The target is a DUF721 domain-containing protein from Candidatus Vogelbacteria bacterium.

Target sequence: MEKISSFLERFKNLGIPDEKTRYLVADAIWTAVQEKIDVKNISLKNHVVYIKCDSSTKGEIFIKKKKILEIIQTKEGEGSVVIDIR

Starting minibinder: PSKMEVIMRILELEEAIRENERILREVEAAKAAEPDPEKDDQIELLNSRIRNIERKLREAERMLASF

Modelled complex:
């Protein structure tokens, strides 16, 4: 029984490297601007995060960009490679 | 922290520096090809991040020397 949880932990580490980052980004945006962004609308390319959302939410994200990046870096630590949000 | 934990921390910090320096070179090359203010901000962030990691590395190295 408990071996199943160990297996799931290894599976999570093997299968979806960007998924963890996308969830952290969604959480960081919620923390900074109180807007819910579905992770399917978050993508990562060349160390830049891209957000699909309406223009009002985009404006709030832009104003708070430094705060959002700081939150992401705090949660990912020195291994963080996110350098921008668009 | 144990001596082994400090050694592992040093290796992690060194890898983080190498990764961020690689990204910095990529952004600098992209800026040379197509300058814009967003790339300047990205470079500033990367330089600041590298300096912070280098400070942490020096602290870990001092700790290792105390064993």
């Amino acid at each position: 029984m408990e071996k199943i949880s160990s297996f799931l932990e290894r599976f999570k580490n093997l299968g979806i490297p960007d998924e963890k980052t996308r969830y952290l980004v969604a959480d960081a945006i919620w923390t900074a601007v109180q807007e819910k962004i579905d992770v399917k609308n978050i993508s990562l390319k060349n160390h830049v995060v891209y957000i699909k959302c309406d223009s009002s939410t985009k404006g709030e994200i832009f104003i708070k960009k430094k705060k959002i990046l700081e939150i992401i870096q705090t949660k990912e630590g020195e291994g963080s490679v996110v350098i921008d949000i668009r | 922290p144990s001596k082994m934990e400090v050694i592992m921390r040093i290796l992690e910090l060194e890898e983080a520096i190498r990764e961020n320096e690689r990204i910095l070179r990529e952004v600098e090359a992209a800026k040379a090809a197509e300058p814009d203010p967003e790339k300047d901000d990205q470079i500033e962030l990367l330089n600041s991040r590298i300096r912070n990691i280098e400070r942490k590395l020096r602290e870990a190295e001092r700790m290792l020397a105390s064993f």

Every structure and every change in binding described here comes from computation, not from measurement.

## Step 1: I23M, E38Y, Q42N

With I23M, E38Y and Q42N, the binder ranks far lower than the starting design, which remains the baseline. In that baseline, I23 on the binder's first helix rests against target H47, V81 and I83. On the second helix, E38 forms a salt bridge with target R86, while Q42 lies against target I83 and D84 and hydrogen-bonds to the latter. The variant cannot be placed reliably on the target, so we cannot tell which change matters most.

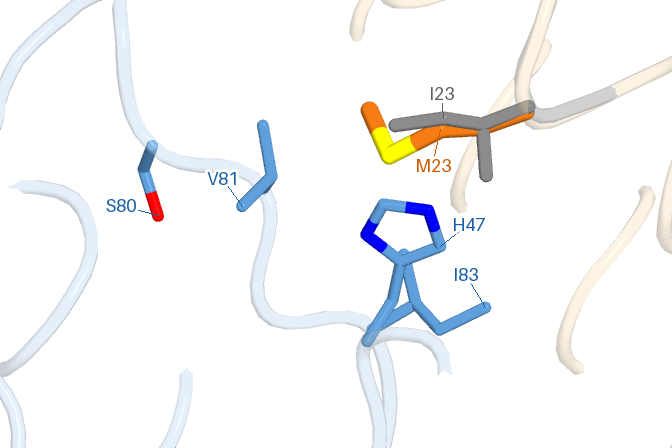
I23M overlaid on the baseline pose, with the old side chain in gray, the new one in orange, and target H47, S80, V81 and I83 in blue. Dashes in these pictures mark polar contacts in a single prediction; some don't hold up in repeat predictions, and the text doesn't count them.

## Step 2: R49I

R49I alone is computed to be highly unfavorable and is dropped. From the second helix, R49 touches target Q73 and hydrogen-bonds to the backbone of target S80 and V82. An isoleucine side chain is shorter and cannot donate hydrogen bonds, and the variant has no dependable binding mode. This suggests that the arginine anchors the interface.

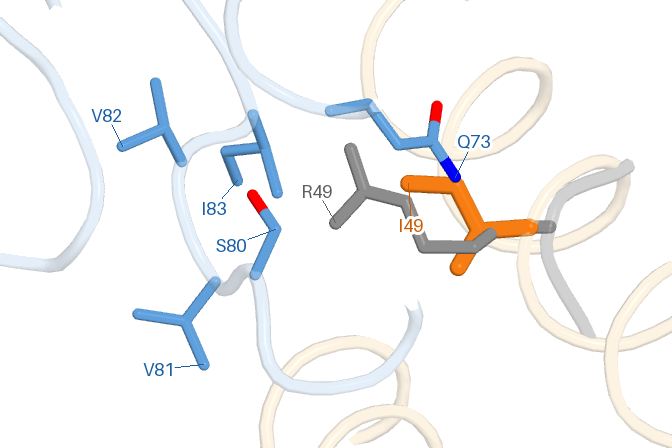
R49I superimposed on the baseline pose, with target Q73, S80, V81, V82 and I83.

## Step 3: L45F

L45F ranks higher and becomes the baseline. Leucine and phenylalanine at this second-helix position both contact target L69 and I83, so the larger ring probably covers that hydrophobic patch more fully. The gain comes even though binder E19 loses its packing against target V81.

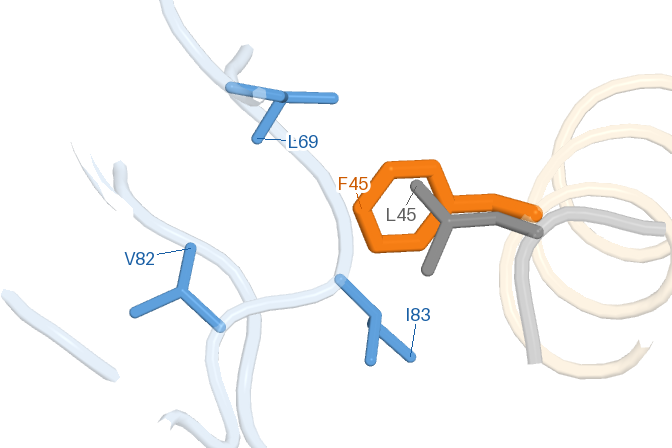
L45F with target L69, V82 and I83.

## Step 4: E38Y, F45L, S48N

Combining E38Y, F45L and S48N leaves the ranking about level, so the baseline keeps F45. Y38 still lies against target R86 but gives up the salt bridge. L45 meets target L69 and I83 as F45 does, and binder position 48 has no lasting contact either way. Since F45L undoes the previous step, the other mutations may compensate, though the contacts do not show how.

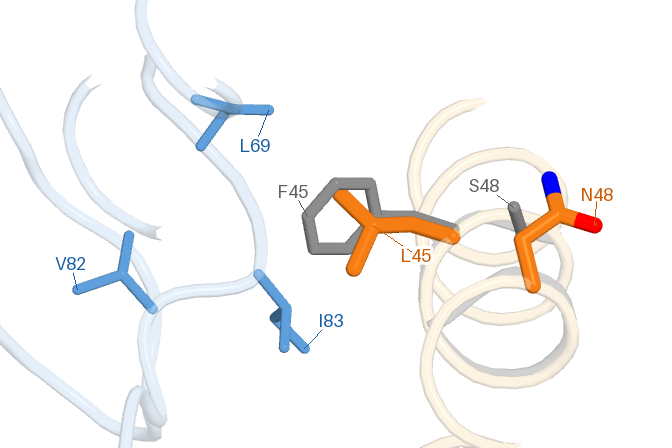
F45L and S48N, shown with target L69, V82 and I83.

## Step 5: I23L, F45I, R49W

The variant carrying I23L, F45I and R49W is expected to be a much weaker binder and is set aside. Its placement on the target is uncertain. Binder positions 23 and 45 stay hydrophobic, but tryptophan is unlikely to reproduce the hydrogen bonds from R49 to the target backbone. That loss would fit step 2, although the other mutations may contribute.

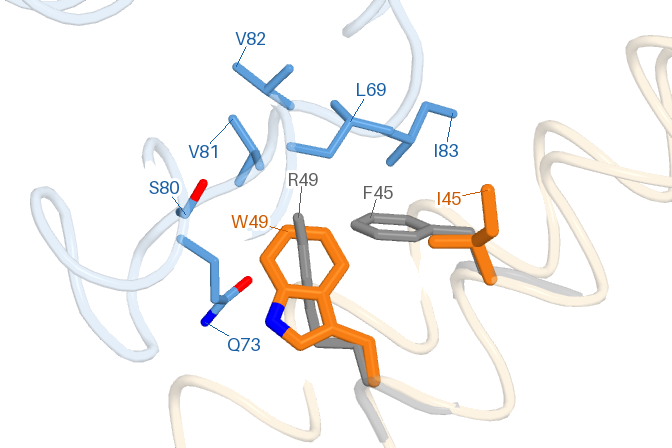
R49W and F45I laid over the baseline pose, with target L69, Q73, S80, V81, V82 and I83.

## Step 6: F45Y, R49W, I53L

Together, F45Y, R49W and I53L rank far lower, and the baseline stands. The arginine is again removed, a hydroxyl is added to the ring facing target L69 and I83, and the side chain resting on target E78 changes shape. No trustworthy complex emerges, so these effects cannot be separated.

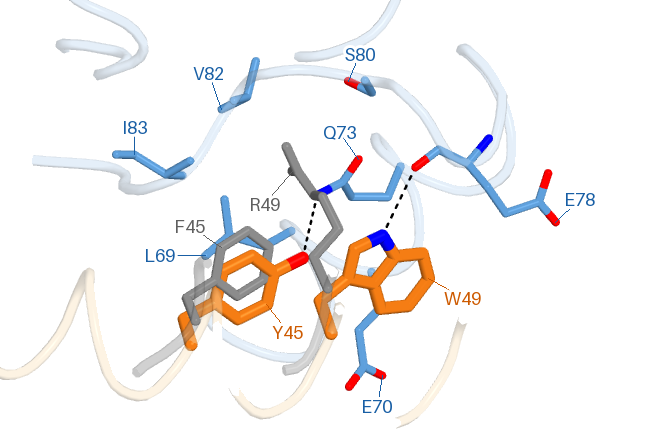
R49W and F45Y with target L69, E70, Q73, E78, S80, V82 and I83.

## Step 7: R9L, L13I, I53K

R9L, L13I and I53K are computed to be strongly unfavorable as a set and are not kept. All three binder positions surround target E78: R9 pairs with its charge, while L13 and I53 press against it. The variant's binding geometry is unresolved, but a new positive charge at position 53 evidently does not make up for the disruption.

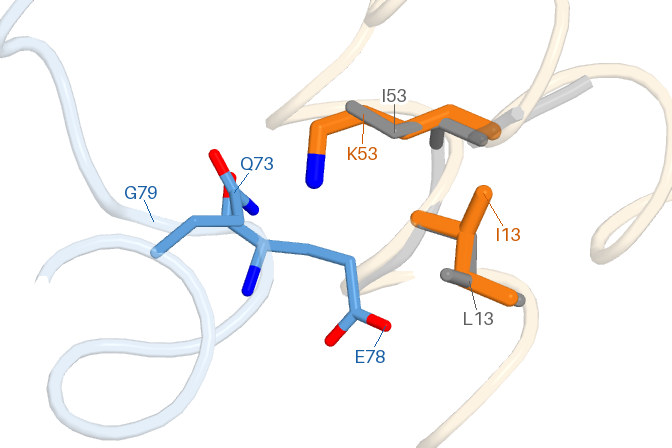
I53K and L13I mapped onto the baseline pose, with target Q73, E78 and G79.

## Step 8: L13M, E38R, I53Q

A much weaker binder is expected from L13M, E38R and I53Q, so the baseline is unchanged. The mutations alter the hydrophobic side chains beside target E78 and reverse the charge facing target R86. Either could plausibly hurt, and without a reliable complex neither can be singled out.

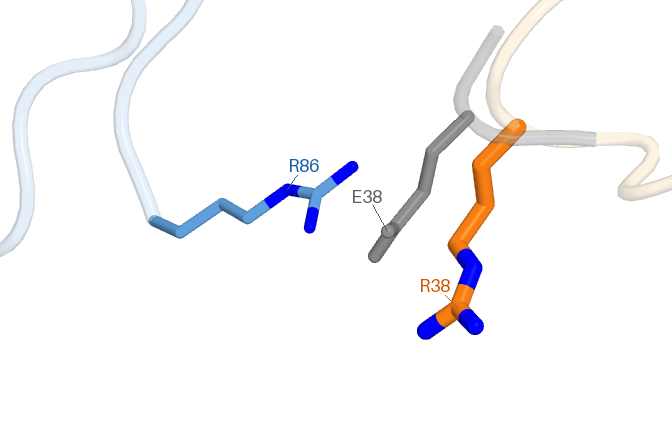
E38R overlaid on the baseline pose, with target R86.

## Step 9: L13A, E38F, R49P

L13A, E38F and R49P rank far below the baseline and are discarded. Alanine offers less surface to target E78, and phenylalanine cannot form a salt bridge with target R86. Proline removes the hydrogen bonds of R49 and may also distort the second helix. These are chemical inferences, as the variant finds no convincing position on the target.

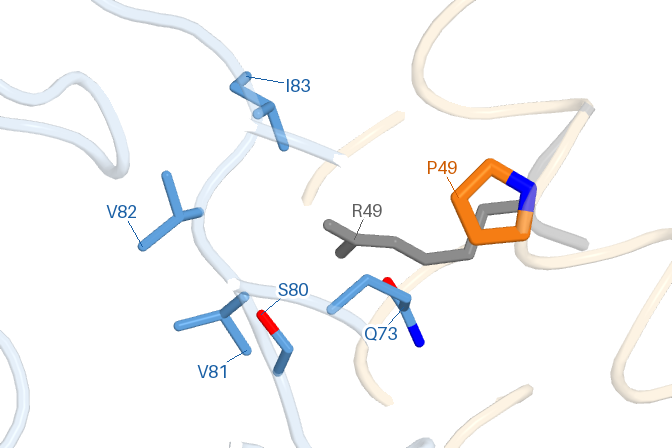
R49P superimposed on the baseline pose, with target Q73, S80, V81, V82 and I83.

## Step 10: A16H, I23Q, Q42Y

The combination of A16H, I23Q and Q42Y is computed to be very unfavorable and is left behind. How it would dock is unclear. Histidine may crowd target E78 where the small A16 fits, and glutamine brings a polar group to the hydrophobic target V81 and I83. Tyrosine replaces the amide that hydrogen-bonds to target D84.

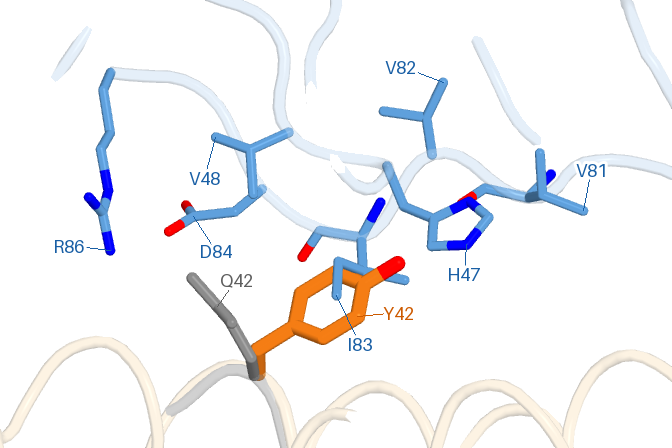
Q42Y laid over the baseline pose, with target H47, V48, V81, V82, I83, D84 and R86.

## Step 11: E19L

E19L is computed to be roughly neutral and is not adopted. The glutamate on the first helix only grazes target V81, whereas leucine settles against it. An added hydrophobic contact, however sensible it looks, need not improve predicted binding.

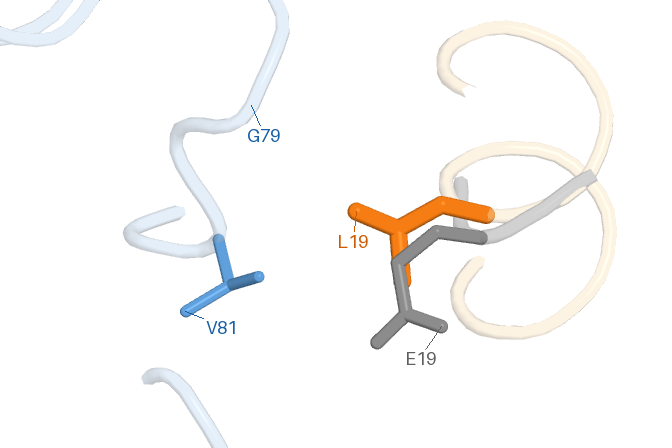
E19L with target G79 and V81.

## Step 12: R9Q

R9Q is expected to give a weaker binder, so R9 stays. The salt bridge to target E78 disappears, glutamine finds no lasting partner, and binder I53 also loses its contact with E78. Arginine's charge and reach probably help hold this part of the interface together.

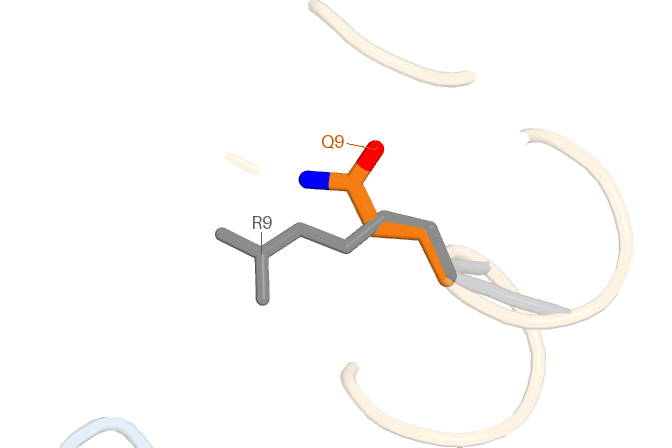
R9Q, with the previous binder overlaid on the new pose and no target residue near enough to draw.

## Step 13: M8D, E12F, E38R

With M8D, E12F and E38R, the design ranks higher, and all three enter the baseline. The binder shifts on the target. Where E12 has no stable contact, F12 reaches target N13, L14 and E78, while binder position 8 stays out of contact. Binder K56, already paired with the charge of target E78, now also lies against it.

R38 still touches target R86, but a like-charge pairing replaces the salt bridge, and binder K39 comes near R86 too. The new aromatic packing may outweigh this repulsion, although no mutation is tested alone. E38R, also present in step 8, is evidently tolerable in this setting.

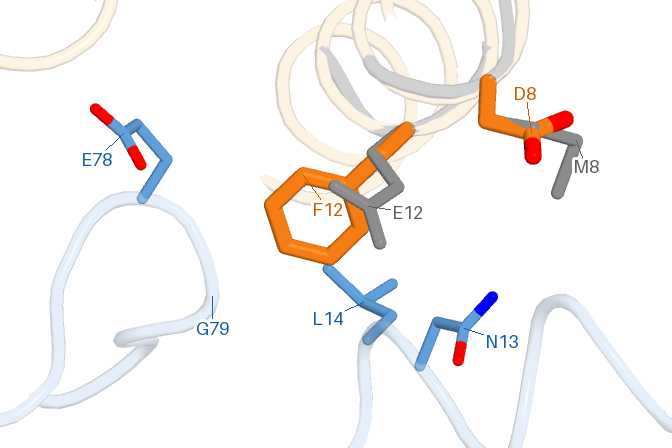
E12F and M8D, with the previous binder overlaid on the new pose, alongside target N13, L14, E78 and G79.

## Step 14: S66L

S66L ranks about the same as the baseline and is not carried forward. Neither side chain, near the end of the second helix, keeps contact with the target, which fits the neutral result.

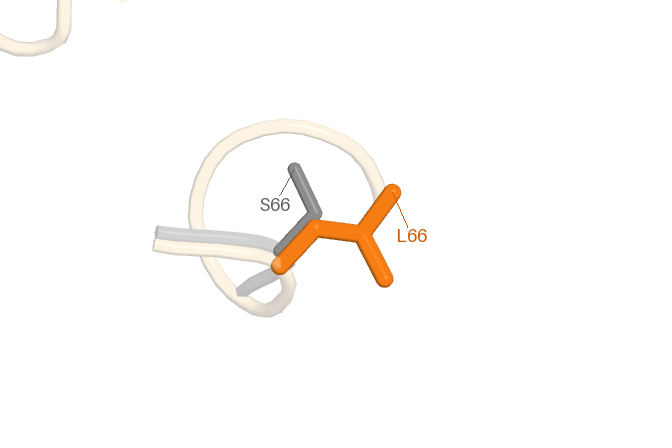
S66L, with no target residue close enough to show.

## Step 15: A30R, K39Y, S48N

A30R, K39Y and S48N are together computed to be favorable, giving a new baseline. R30 on the first helix reaches target N46, which alanine does not. K39Y removes a positive charge near target R86, though neither Y39 nor N48 makes a lasting contact. Elsewhere, binder F12 gains contact with target F11, and binder E15 with target F7. Reduced repulsion and broader packing are both plausible explanations.

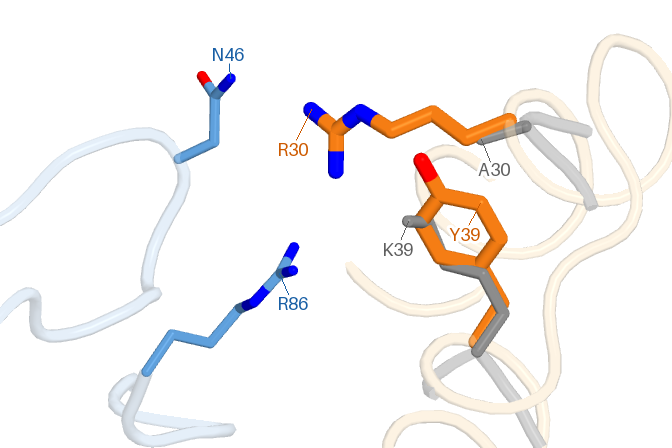
A30R and K39Y with target N46 and R86.

## Step 16: E34G, A65K, S66L

Predicted binding is essentially unchanged by E34G, A65K and S66L, and the baseline is retained. Binder position 34 lies in the loop and positions 65 and 66 in the second helix, all without persistent target contacts before or after. Binder E15 and R30 lose touch with target F7 and N46, respectively, which suggests that those contacts contribute little.

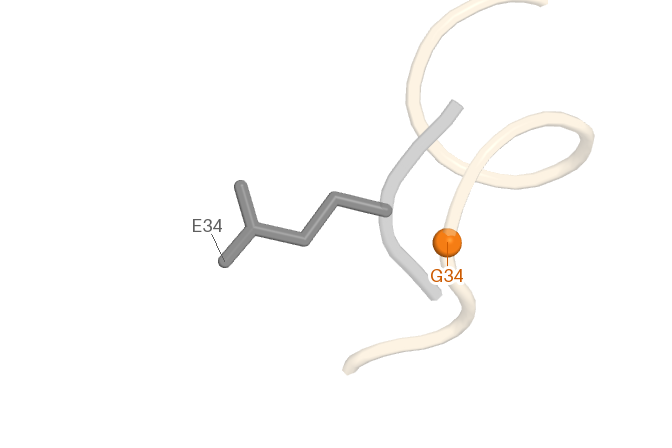
E34G, with no target residue within drawing range.

## Step 17: I53N

On its own, I53N is expected to make a much weaker binder, so I53 remains. Asparagine still touches target E78 and even adds a hydrogen bond to its backbone, but binder F12 loses contact with target F11. The new bond may not repay the cost of taking a polar amide out of water, and asparagine also tends to destabilize helices. The contacts alone do not explain so large a drop.

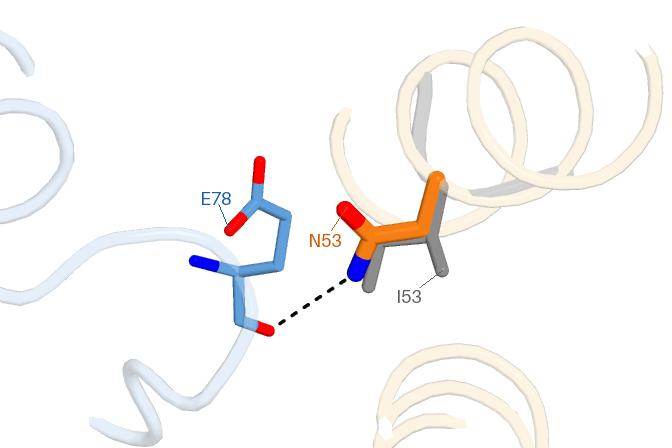
I53N with target E78.

## Step 18: R30L, Q42G, K56F

R30L, Q42G and K56F rank far lower and are rejected. They remove the arginine that touches target N46, the side chain that hydrogen-bonds to target D84, and a charged partner of target E78. Glycine may also loosen the second helix. With no reliable placement for the variant, the share of each is unknown.

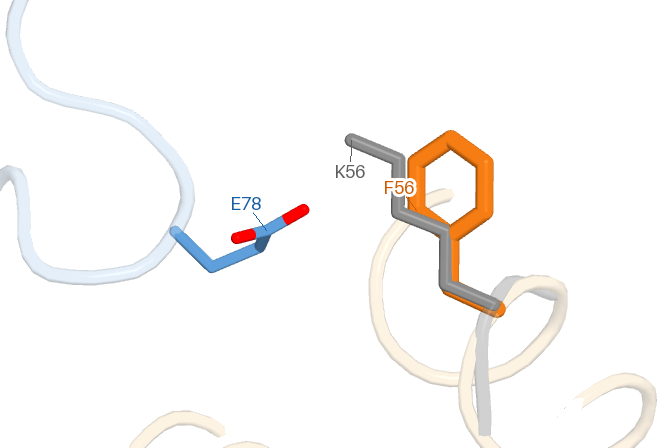
K56F mapped onto the baseline pose, with target E78.

## Step 19: R9P, A16G, E26A

R9P, A16G and E26A are computed to be highly unfavorable, and the baseline holds. Binder R9 and A16 both meet target E78, whereas E26 only brushes target H47. The modelled complex is uncertain, but proline cannot supply the salt bridge, and both proline and glycine are likely to destabilize the first helix.

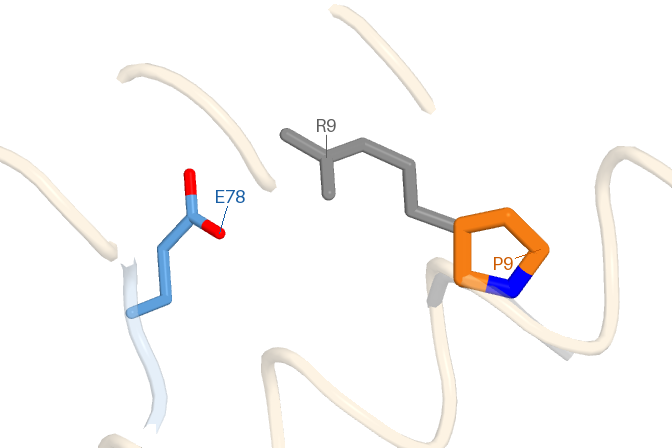
R9P superimposed on the baseline pose, with target E78.

## The resulting design

The best design overall is the baseline from step 15, carrying M8D, E12F, A30R, E38R, K39Y, L45F and S48N. It ranks far higher than the starting design, and its interface is predicted with confidence.

Final sequence: PSKMEVIDRILFLEEAIRENERILREVEARKAAEPDPRYDDQIEFLNNRIRNIERKLREAERMLASF

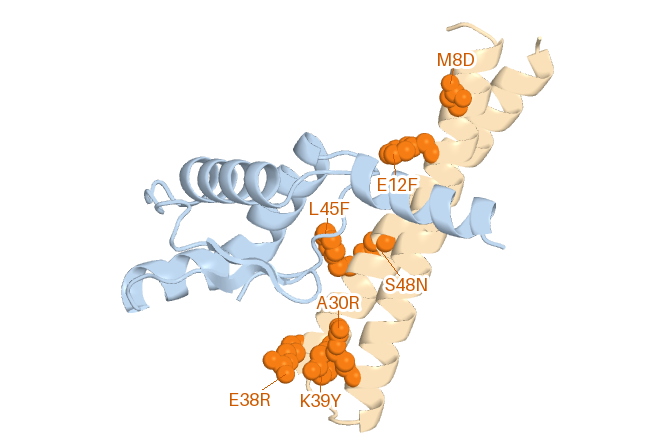
The whole final complex, with the target in pale blue, the binder in pale orange, and side chains that differ from the start as orange spheres.

## What this target wants from a binder

The predictions favor arginine at binder position 49, where it hydrogen-bonds to target Q73 and the backbone of S80 and V82. Around target E78, they favor positive charge together with nonpolar packing: binder R9 and K56 supply the charge, and L13, A16 and I53 the packing. Single mutations support R49, R9 and I53 directly, while the others are changed only in combination.

The target's hydrophobic surface at L69, V81 and I83 is covered by binder I23, F45 and L46, with phenylalanine preferred to leucine at 45 in the direct comparison. Beside them, binder Q42 provides an amide for target D84. The higher-ranking combinations also put an aromatic ring at binder position 12, which ends up against target F11 and E78, and remove the lysine near target R86, though neither effect is isolated.

The predictions argue against replacing R49, removing the charge at binder position 9, or making position 53 polar. Proline and glycine at helical interface positions also look risky, although they appear only alongside other mutations.